# Tuning a nanobody against a GNAT acetyltransferase

The starting design is a nanobody that sits on its target with CDR3 doing most of the touching, helped by CDR1 and CDR2. The target is an acetyltransferase (GNAT) domain-containing protein from Nitrosomonas cryotolerans.

Target sequence: MGMPPFIIRLVNWRDEAHLLRPVREAVFIKEQQIPAELEWDAFDISSLHALALAADGRPIGTARLLSDGHIGRMAVLQEWRGQCFDETTARGNAKQKIPACCD

Starting nanobody: QVQLVESGGGVVQTGDSLMLSCTVSGHISSNYLVGWFRQTPRKQREFVAAIAVGSTATIYGNSVKGRFTVSRDNAKNMVYLRMNSLKPEDTAVYFCAVIDRRYFPGYSADYVDYWGQGTQVTVSS

Here is the predicted structure of the unmutated complex.
Amino acid sequence: MGMPPFIIRLVNWRDEAHLLRPVREAVFIKEQQIPAELEWDAFDISSLHALALAADGRPIGTARLLSDGHIGRMAVLQEWRGQCFDETTARGNAKQKIPACCD
Amino acid sequence: QVQLVESGGGVVQTGDSLMLSCTVSGHISSNYLVGWFRQTPRKQREFVAAIAVGSTATIYGNSVKGRFTVSRDNAKNMVYLRMNSLKPEDTAVYFCAVIDRRYFPGYSADYVDYWGQGTQVTVSS
Repeated sequence: MGMPPFIIRLVNWRDEAHLLRPVREAVFIKEQQIPAELEWDAFDISSLHALALAADGRPIGTARLLSDGHIGRMAVLQEWRGQCFDETTARGNAKQKIPACCD
Repeated sequence: QVQLVESGGGVVQTGDSLMLSCTVSGHISSNYLVGWFRQTPRKQREFVAAIAVGSTATIYGNSVKGRFTVSRDNAKNMVYLRMNSLKPEDTAVYFCAVIDRRYFPGYSADYVDYWGQGTQVTVSS
């Protein structure tokens, strides 16, 4: 019974922006080439955020819950997405499943 | 109330260019993008391109990046889509759309608050 590969925390922007920003920068600004002025907006401060953390405390995923219930800004670092494939254990292949990070 | 009227559609050949126009009536706040979706029969509307209200930021769908340009003329209340290097797969009805930027990214048709009537673009091989 080992530690889970990641945990999910619900956080506010004021306390955890320093962990939320790098993930969204990597996925949206760098990878998807979204203009920064469209990625960052005033709704971050008023929203609840999900923060996925690896066992070593490194941020690996985010989501943003707007006050009207919509969820957006869903990001998972690329190396963690590739580990979401289901594999059978019949061939000894390891798999990692990150339900909150896999959509 | 917002109204969107597209124009400029037509029949062109592979490799041609075409410019679509969208006349935008009514007030649209900076919480929105104005842009373009397209639809072929029996498929979902696909995001094409959009430009932010109140800035020059633009976004493009992967299938049109490098070929299409979205732009705006605020004096005329017009948003444009210039389409270069057209391919048969660009054949679709093109819709002007007002898109809520709060739900960014994932430019789903579900996040569009106002649609135009659409203009047909047909690209012959």

Numbering runs sequentially along each chain, rather than by an antibody scheme. CDR1 and CDR2 gather around the target's helical Glu37 and Leu38. CDR3 reaches across the target's strand residues Arg64, Leu66 and His70 to its loop residue Arg73.

Every structure and outcome here comes from computation, not from an assay. All mutations are in the nanobody, and each variant is compared with the parent sequence, the best design so far.

## 1. CDR3 positions 104 and 105

How do Phe104 to Leu and Pro105 to Ser alter predicted recognition of the target?

Result: Recognition is predicted to improve, and both mutations are kept.

Leu104 retains a backbone hydrogen bond to target Arg73 and adds a backbone-to-backbone one. Ser105 stays against Arg73, trades proline's contact with target Phe28 for Gly72, and hydrogen-bonds to the target's Met74 backbone. Binder Arg101 also gains a bond to Arg73, and binder Tyr107 meets target Ile34. Serine can donate hydrogen bonds where proline cannot, which may help, though neither mutation is isolated.

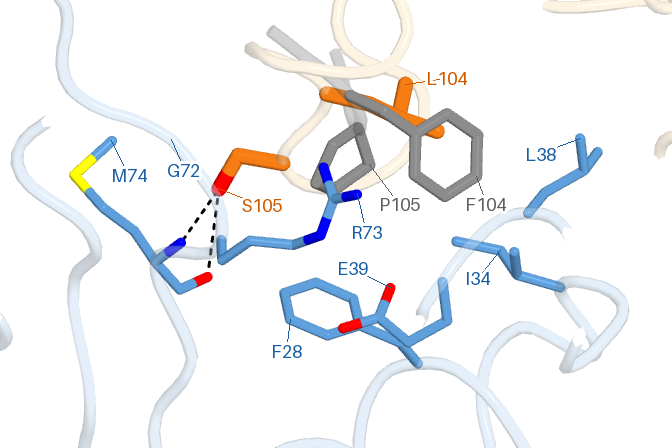
Phe104 to Leu and Pro105 to Ser, with old side chains gray, new ones orange, and target residues including Phe28, Arg73 and Met74 blue. Only one of the repeated predictions is pictured each time, with dashes for its possible hydrogen bonds; the description keeps to bonds found in a majority of the models.

## 2. CDR3 position 107

Is the target predicted to be bound less tightly after Tyr107 to Leu?

Result: No, more tightly in the model, so Leu107 joins the parent sequence.

Tyrosine rests against target Gln32 and Ile34, which leucine only grazes. Binder Ser105 gains a hydrogen bond to the target's Arg73 backbone but leaves Gly72, and binder Arg101 loses its bond to target Glu37. Perhaps the smaller side chain lets the loop settle differently.

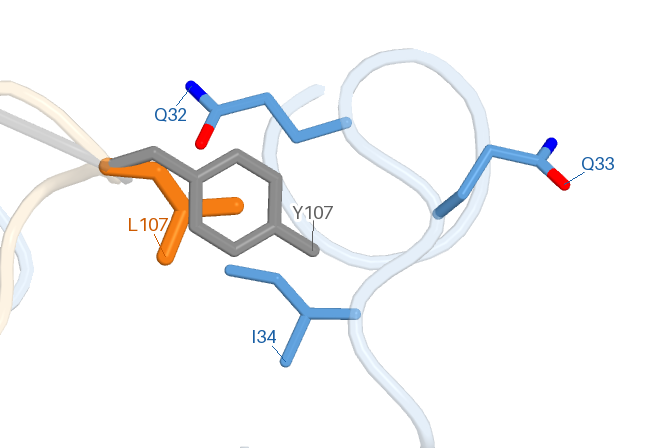
Tyr107 to Leu beside target Gln32, Gln33 and Ile34.

## 3. CDR3 positions 102 and 111

Do Arg102 to Asp and Tyr111 to Glu tend to improve or spoil predicted binding?

Result: They spoil it badly in the model and are dropped.

In the parent, Arg102 lies against target Phe43 and bonds through its backbone to target Arg64, while Tyr111 has no stable contact. The variant cannot be placed reliably. A short, acidic side chain at 102 may cover less surface and be repelled by target Asp41 and Asp68.

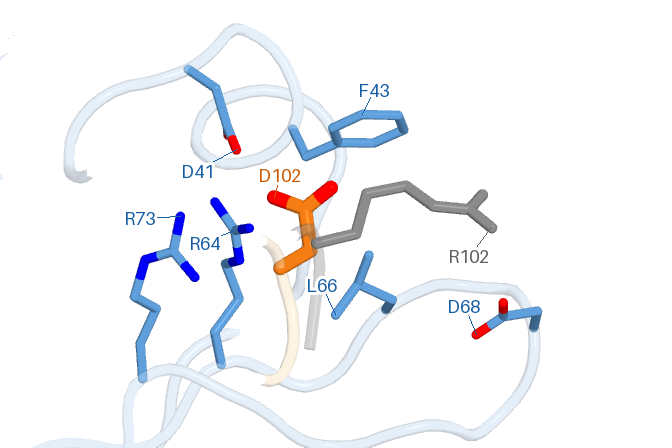
Arg102 to Asp, overlaid on the parent's pose, near target Asp41, Phe43, Arg64 and Asp68.

## 4. CDR1 position 32 and CDR3 position 101

Might the variant with Tyr32 to Gln and Arg101 to Lys be expected to bind more poorly?

Result: Yes, poorer binding is expected, and the parent stands.

Binder position 32 has no lasting contact either way. Lys101 keeps the backbone bond to target Arg73 but loses arginine's packing against target Leu38. That loss may matter, though the blame cannot be pinned on lysine alone.

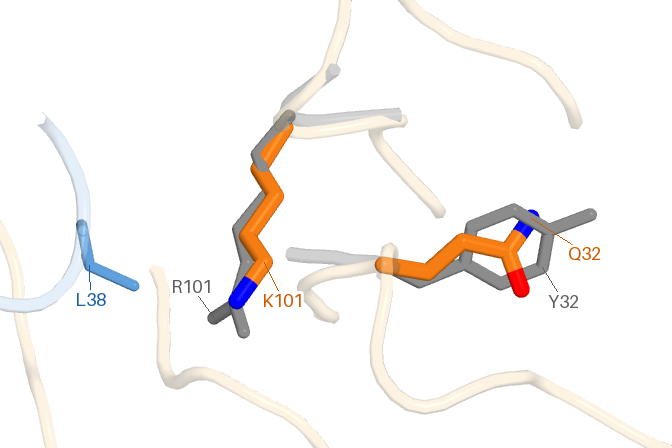
Arg101 to Lys and Tyr32 to Gln, with target Leu38.

## 5. Positions 33, 58 and 106

Is it true that Leu33 to Arg, Thr58 to Val and Gly106 to Glu weaken predicted binding?

Result: Yes, the predicted loss is large, and none is kept.

In the parent, CDR1's Leu33 contacts target Leu38, CDR2's Thr58 brushes target Pro35, and CDR3's Gly106 skims target Phe28 and Gln32. No dependable pose emerges for the variant. Placing long, charged side chains beside hydrophobic residues is a plausible cause.

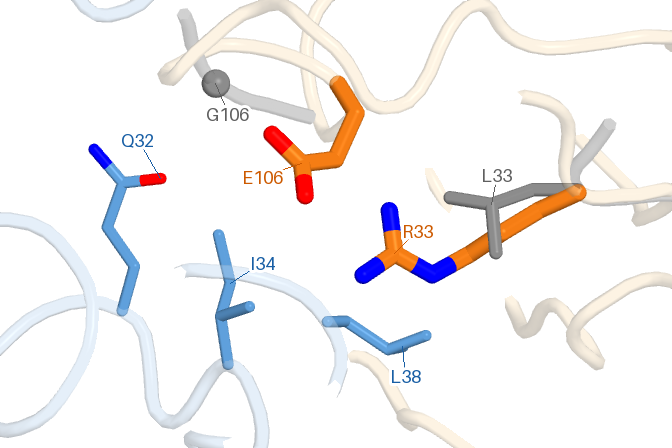
Gly106 to Glu and Leu33 to Arg, overlaid on the parent's pose, near target Gln32, Ile34 and Leu38.

## 6. CDR3 positions 101, 104 and 106

What do Arg101 to Leu, Leu104 to Ala and Gly106 to Ser do to modelled recognition?

Result: Recognition worsens in the model, so the parent stays.

Ala104 loses leucine's hydrogen bonds to target Arg73, while Leu101 keeps its own. Binder positions 101 and 33 both let go of target Leu38. Ser106 only brushes target Gln32, and binder Leu107 gains packing on target Ile34. Since the lost bonds use the backbone, the loop has probably shifted.

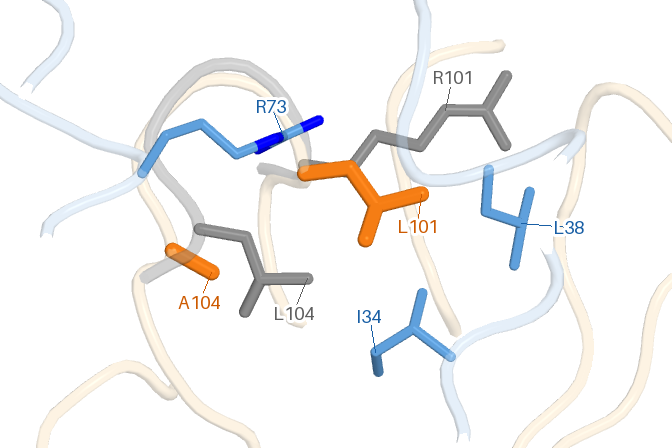
Arg101 to Leu and Leu104 to Ala near target Ile34, Leu38 and Arg73.

## 7. CDR1 position 32 and CDR3 position 99

Should we expect a looser hold on the target after Tyr32 to Glu and Ile99 to Gly?

Result: No, a tighter one is predicted, and both carry forward.

Neither position has a stable target contact, before or after. Elsewhere, binder Leu107 now packs against target Gln32 and bonds to it through its backbone. Binder Ile59 moves from target Pro35 to Ile34, and binder Leu33 loosens from target Leu38. The benefit looks indirect, perhaps through loop shape.

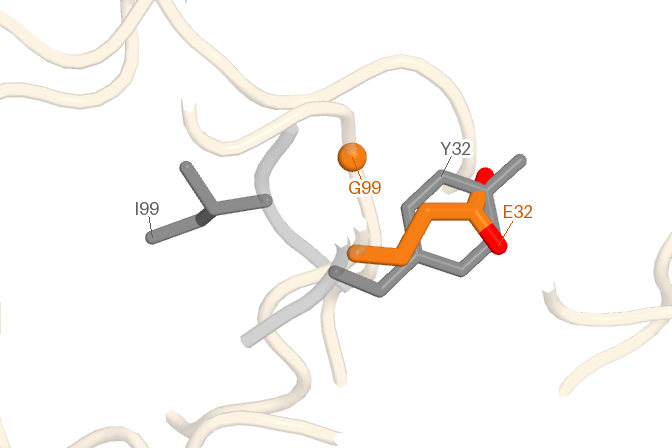
Tyr32 to Glu and Ile99 to Gly, with no target residue near enough to draw.

## 8. Positions 33, 56 and 102

Do Leu33 to Ile, Thr56 to Asp and Arg102 to Lys help or harm predicted binding?

Result: They help in the model, and all three enter the parent sequence.

In CDR3, Lys102 reproduces arginine's contacts with target Phe43, Leu66 and Arg64, as suits another long, basic side chain. CDR1's Ile33 gives up a faint touch on target Leu38, and CDR2's position 56 stays uninvolved. Binder Ala52 now meets Leu38 and binder Ser105 regains target Gly72, which may account for the gain.

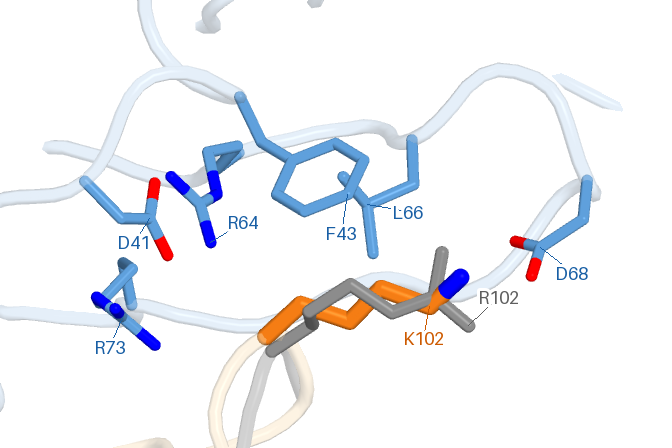
Arg102 to Lys among target Phe43, Arg64, Leu66 and Asp68.

## 9. CDR3 positions 101, 108 and 112

Might Arg101 to Lys, Ser108 to Asp and Val112 to Tyr be expected to weaken binding?

Result: No, this variant is predicted to bind better and becomes the parent.

This time Lys101 keeps both target Leu38 and Arg73, so its effect seems to depend on context. Positions 108 and 112 remain without stable contacts. Binder residues 55, 57 and 101 all release target Glu37, while binder Ile59 gains target Pro35 and binder Tyr111 gains target Gly72. The new packing may outweigh the lost hydrogen bonds.

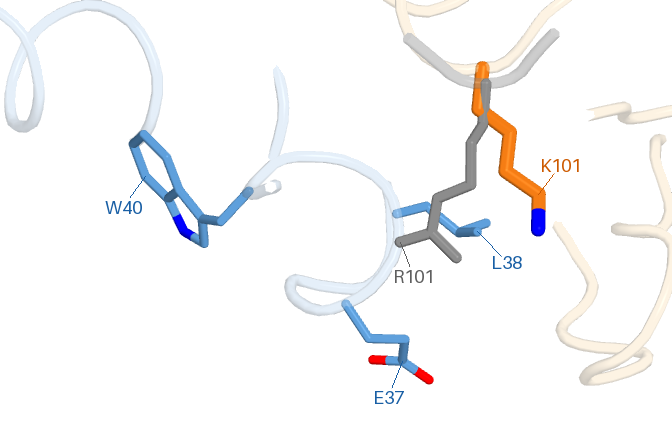
Arg101 to Lys near target Glu37, Leu38 and Trp40.

## 10. CDR2 position 59 and CDR3 positions 101 and 104

Would a colleague be justified in expecting poorer binding from Ile59 to Thr, Lys101 to His and Leu104 to Tyr?

Result: Yes, predicted binding is far poorer, and the variant is discarded.

The parent's Ile59 covers target Ile34, Pro35 and Leu38, Lys101 also touches Leu38, and both Lys101 and Leu104 bond to target Arg73. The variant has no reliable pose. Polar threonine probably suits that hydrophobic patch less well, though either new ring could also interfere.

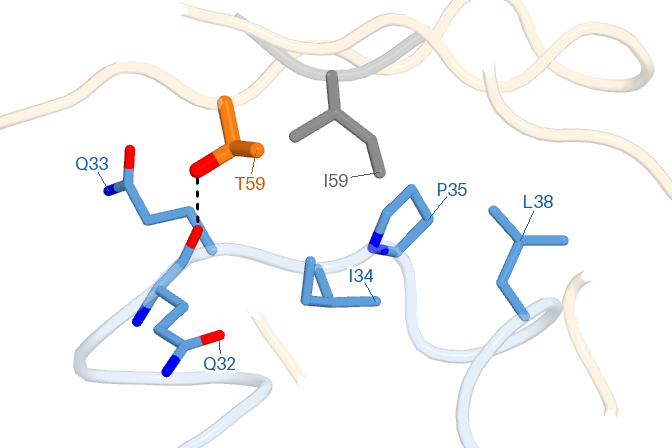
Ile59 to Thr facing target Ile34, Pro35 and Leu38.

## 11. CDR3 positions 103 and 105

How does predicted recognition respond to Tyr103 to Ala and Ser105 to Phe?

Result: It worsens sharply in the model, and neither is kept.

The model finds no convincing placement. Alanine cannot match tyrosine's reach over target Leu66 and His70 or its hydrogen bond to target Asp68. Phenylalanine puts a bulky ring where serine bonds to the target's Met74 backbone. Either could be responsible.

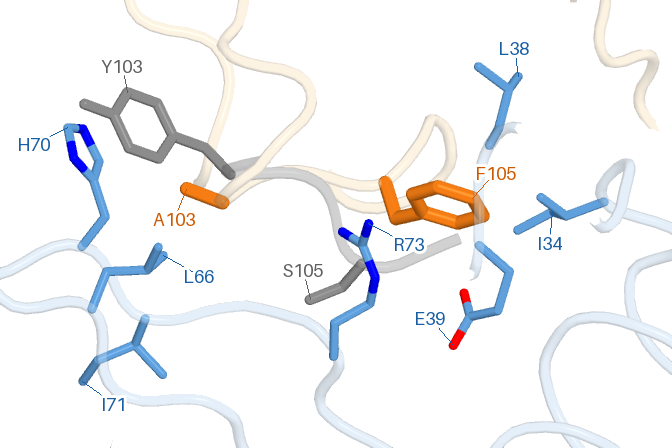
Ser105 to Phe and Tyr103 to Ala near target Leu66, His70 and Arg73.

## 12. CDR3 positions 102, 105 and 107

Will modelled binding be less tight after Lys102 to Arg, Ser105 to Tyr and Leu107 to Phe?

Result: Yes, much less tight by prediction, so the parent remains.

Tyr105 reaches target Phe28 but loses the bond to target Met74. Phe107 still touches target Gln32, without leucine's backbone bond or its contact with target Ile34. Arg102 loses target Leu66, and binder Tyr111 leaves target Gly72. The rings may displace the loop, and new contacts with target Gln33 and Glu37 do not compensate.

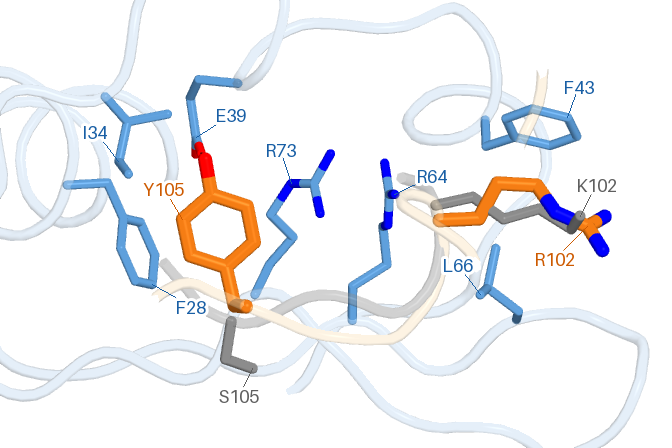
Ser105 to Tyr and Lys102 to Arg near target Phe28, Phe43, Leu66 and Arg73.

## 13. CDR3 positions 101 to 103

Do Lys101 to Leu, Lys102 to Arg and Tyr103 to Ile improve or spoil modelled binding?

Result: They are predicted to spoil it severely and are set aside.

Leu101 and Arg102 preserve the existing contacts, and Arg102 even adds a salt bridge to target Asp68. Ile103, however, keeps only target His70, losing Leu66 and the hydrogen bond to Asp68. Binder Tyr111 also leaves target Gly72. Removing the tyrosine at 103 is the likeliest cause.

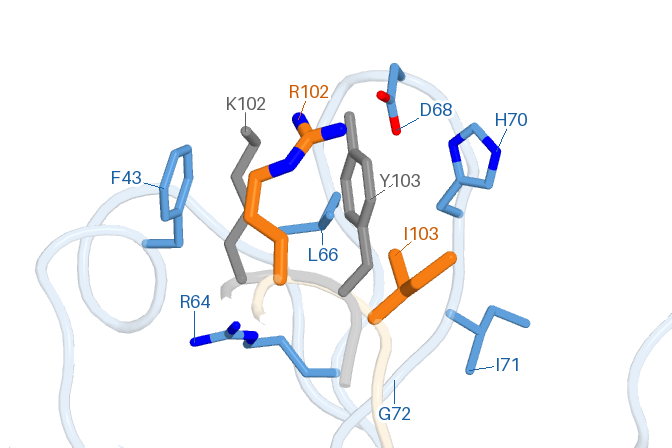
Lys102 to Arg and Tyr103 to Ile near target Leu66, Asp68 and His70.

## 14. CDR3 positions 101 and 105

Might the variant with Lys101 to Glu and Ser105 to Thr be expected to bind more poorly?

Result: Yes, far poorer binding is expected, and both are dropped.

Glu101 keeps its backbone bond to target Arg73 but leaves target Leu38, and binder Tyr111 loses target Gly72. Thr105 looks well connected, touching target Phe28 and bonding to the Arg73 and Met74 backbones. Negative charge near target Glu37 may hurt, but the contacts do not fully explain so large a drop.

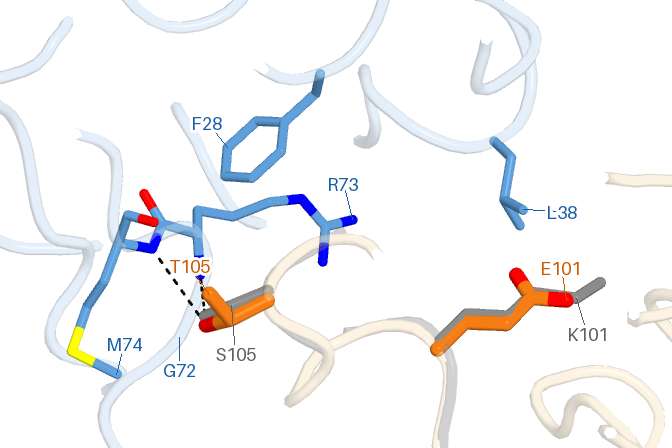
Ser105 to Thr and Lys101 to Glu near target Phe28, Leu38, Arg73 and Met74.

## 15. CDR3 position 103

Is it true that Tyr103 to Gly is predicted to bind more poorly than the parent?

Result: Yes, predicted binding is poorer, so tyrosine stays.

Glycine only grazes target Leu66 and Ile71 to Arg73. The packing on target Leu66, Asp68 and His70 and the hydrogen bond to Asp68 are gone. This lone mutation shows that tyrosine contributes, probably through both ring and hydroxyl.

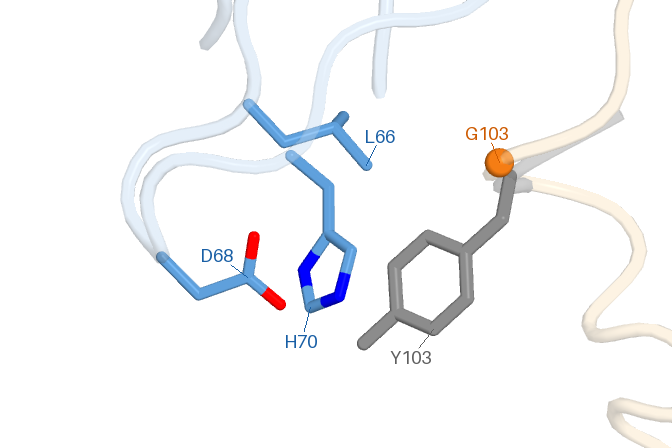
Tyr103 to Gly beside target Leu66, Asp68 and His70.

## 16. CDR3 positions 105, 106 and 108

How do Ser105 to Thr, Gly106 to Asn and Asp108 to Asn alter modelled recognition?

Result: Predicted recognition worsens greatly, and the parent is retained.

Asn106 turns glycine's light touch into a hydrogen bond with target Gln32, while Asn108 stays uninvolved. But Thr105 swaps target Arg73 and Met74 for Gly72, and backbone bonds vanish from binder Lys101 and Leu104 to Arg73 and from binder Leu107 to Gln32. Added bulk probably pushes the loop out of alignment.

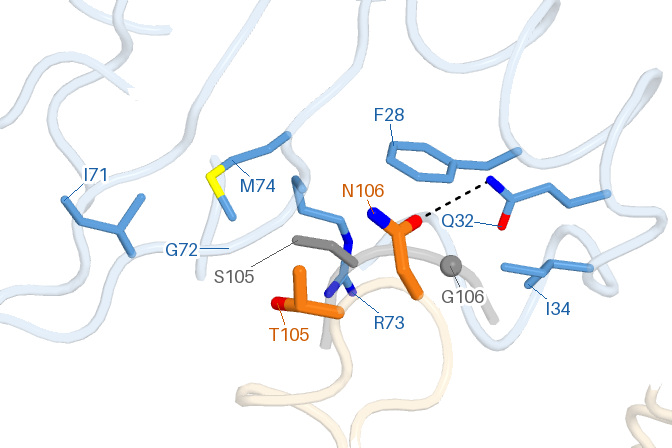
Ser105 to Thr and Gly106 to Asn near target Gln32, Gly72, Arg73 and Met74.

## 17. CDR1 position 33 and CDR3 position 106

Is the target expected to be held less tightly after Ile33 to Tyr and Gly106 to Met?

Result: Yes, far less tightly in the model, and neither is kept.

The parent's Ile33 just reaches target Leu38, and Gly106 skims target Phe28, Gln32 and Ile34. The variant yields no trustworthy pose. Both replacements are larger, so crowding is plausible.

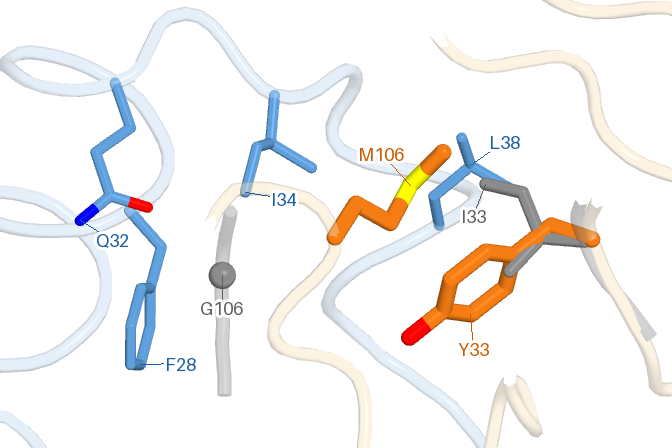
Gly106 to Met and Ile33 to Tyr, overlaid on the parent's pose, near target Phe28, Gln32, Ile34 and Leu38.

## What this target wants

Variant 9 is the best overall and also carries the mutations from variants 1, 2, 7 and 8. It is predicted to bind far better than the starting design, with a confidently modelled interface.

Final nanobody: QVQLVESGGGVVQTGDSLMLSCTVSGHISSNEIVGWFRQTPRKQREFVAAIAVGSDATIYGNSVKGRFTVSRDNAKNMVYLRMNSLKPEDTAVYFCAVGDKKYLSGLDADYYDYWGQGTQVTVSS

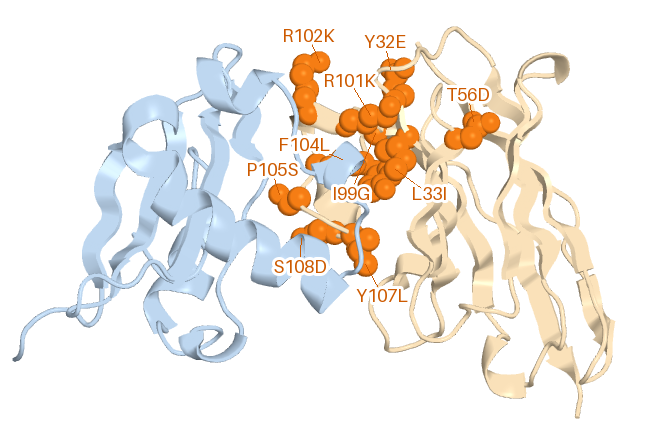
The final complex, with the target pale blue, the nanobody pale orange and side chains that differ from the start as orange spheres.

The predictions favor a CDR3 anchored through its backbone: binder Lys101 and Leu104 bond to target Arg73, Lys102 to target Arg64, and Leu107 to target Gln32. They favor a long, basic side chain at binder position 102 over target Phe43 and Leu66, tyrosine at 103 to cover target Leu66 and His70 and bond to Asp68, and a small serine at 105 to reach the target's Met74 backbone. Nonpolar CDR2 residues Ala52, Ala57 and Ile59 cover the target's Ile34, Pro35 and Leu38 patch.

Single mutations support only leucine over tyrosine at 107 and tyrosine over glycine at 103, so the rest is inferred from combinations. On that evidence, the predictions favor keeping Tyr103 and Gly106, and avoiding acidic residues at 101 and 102, aromatic rings at 105 and 107, and a polar residue at 59.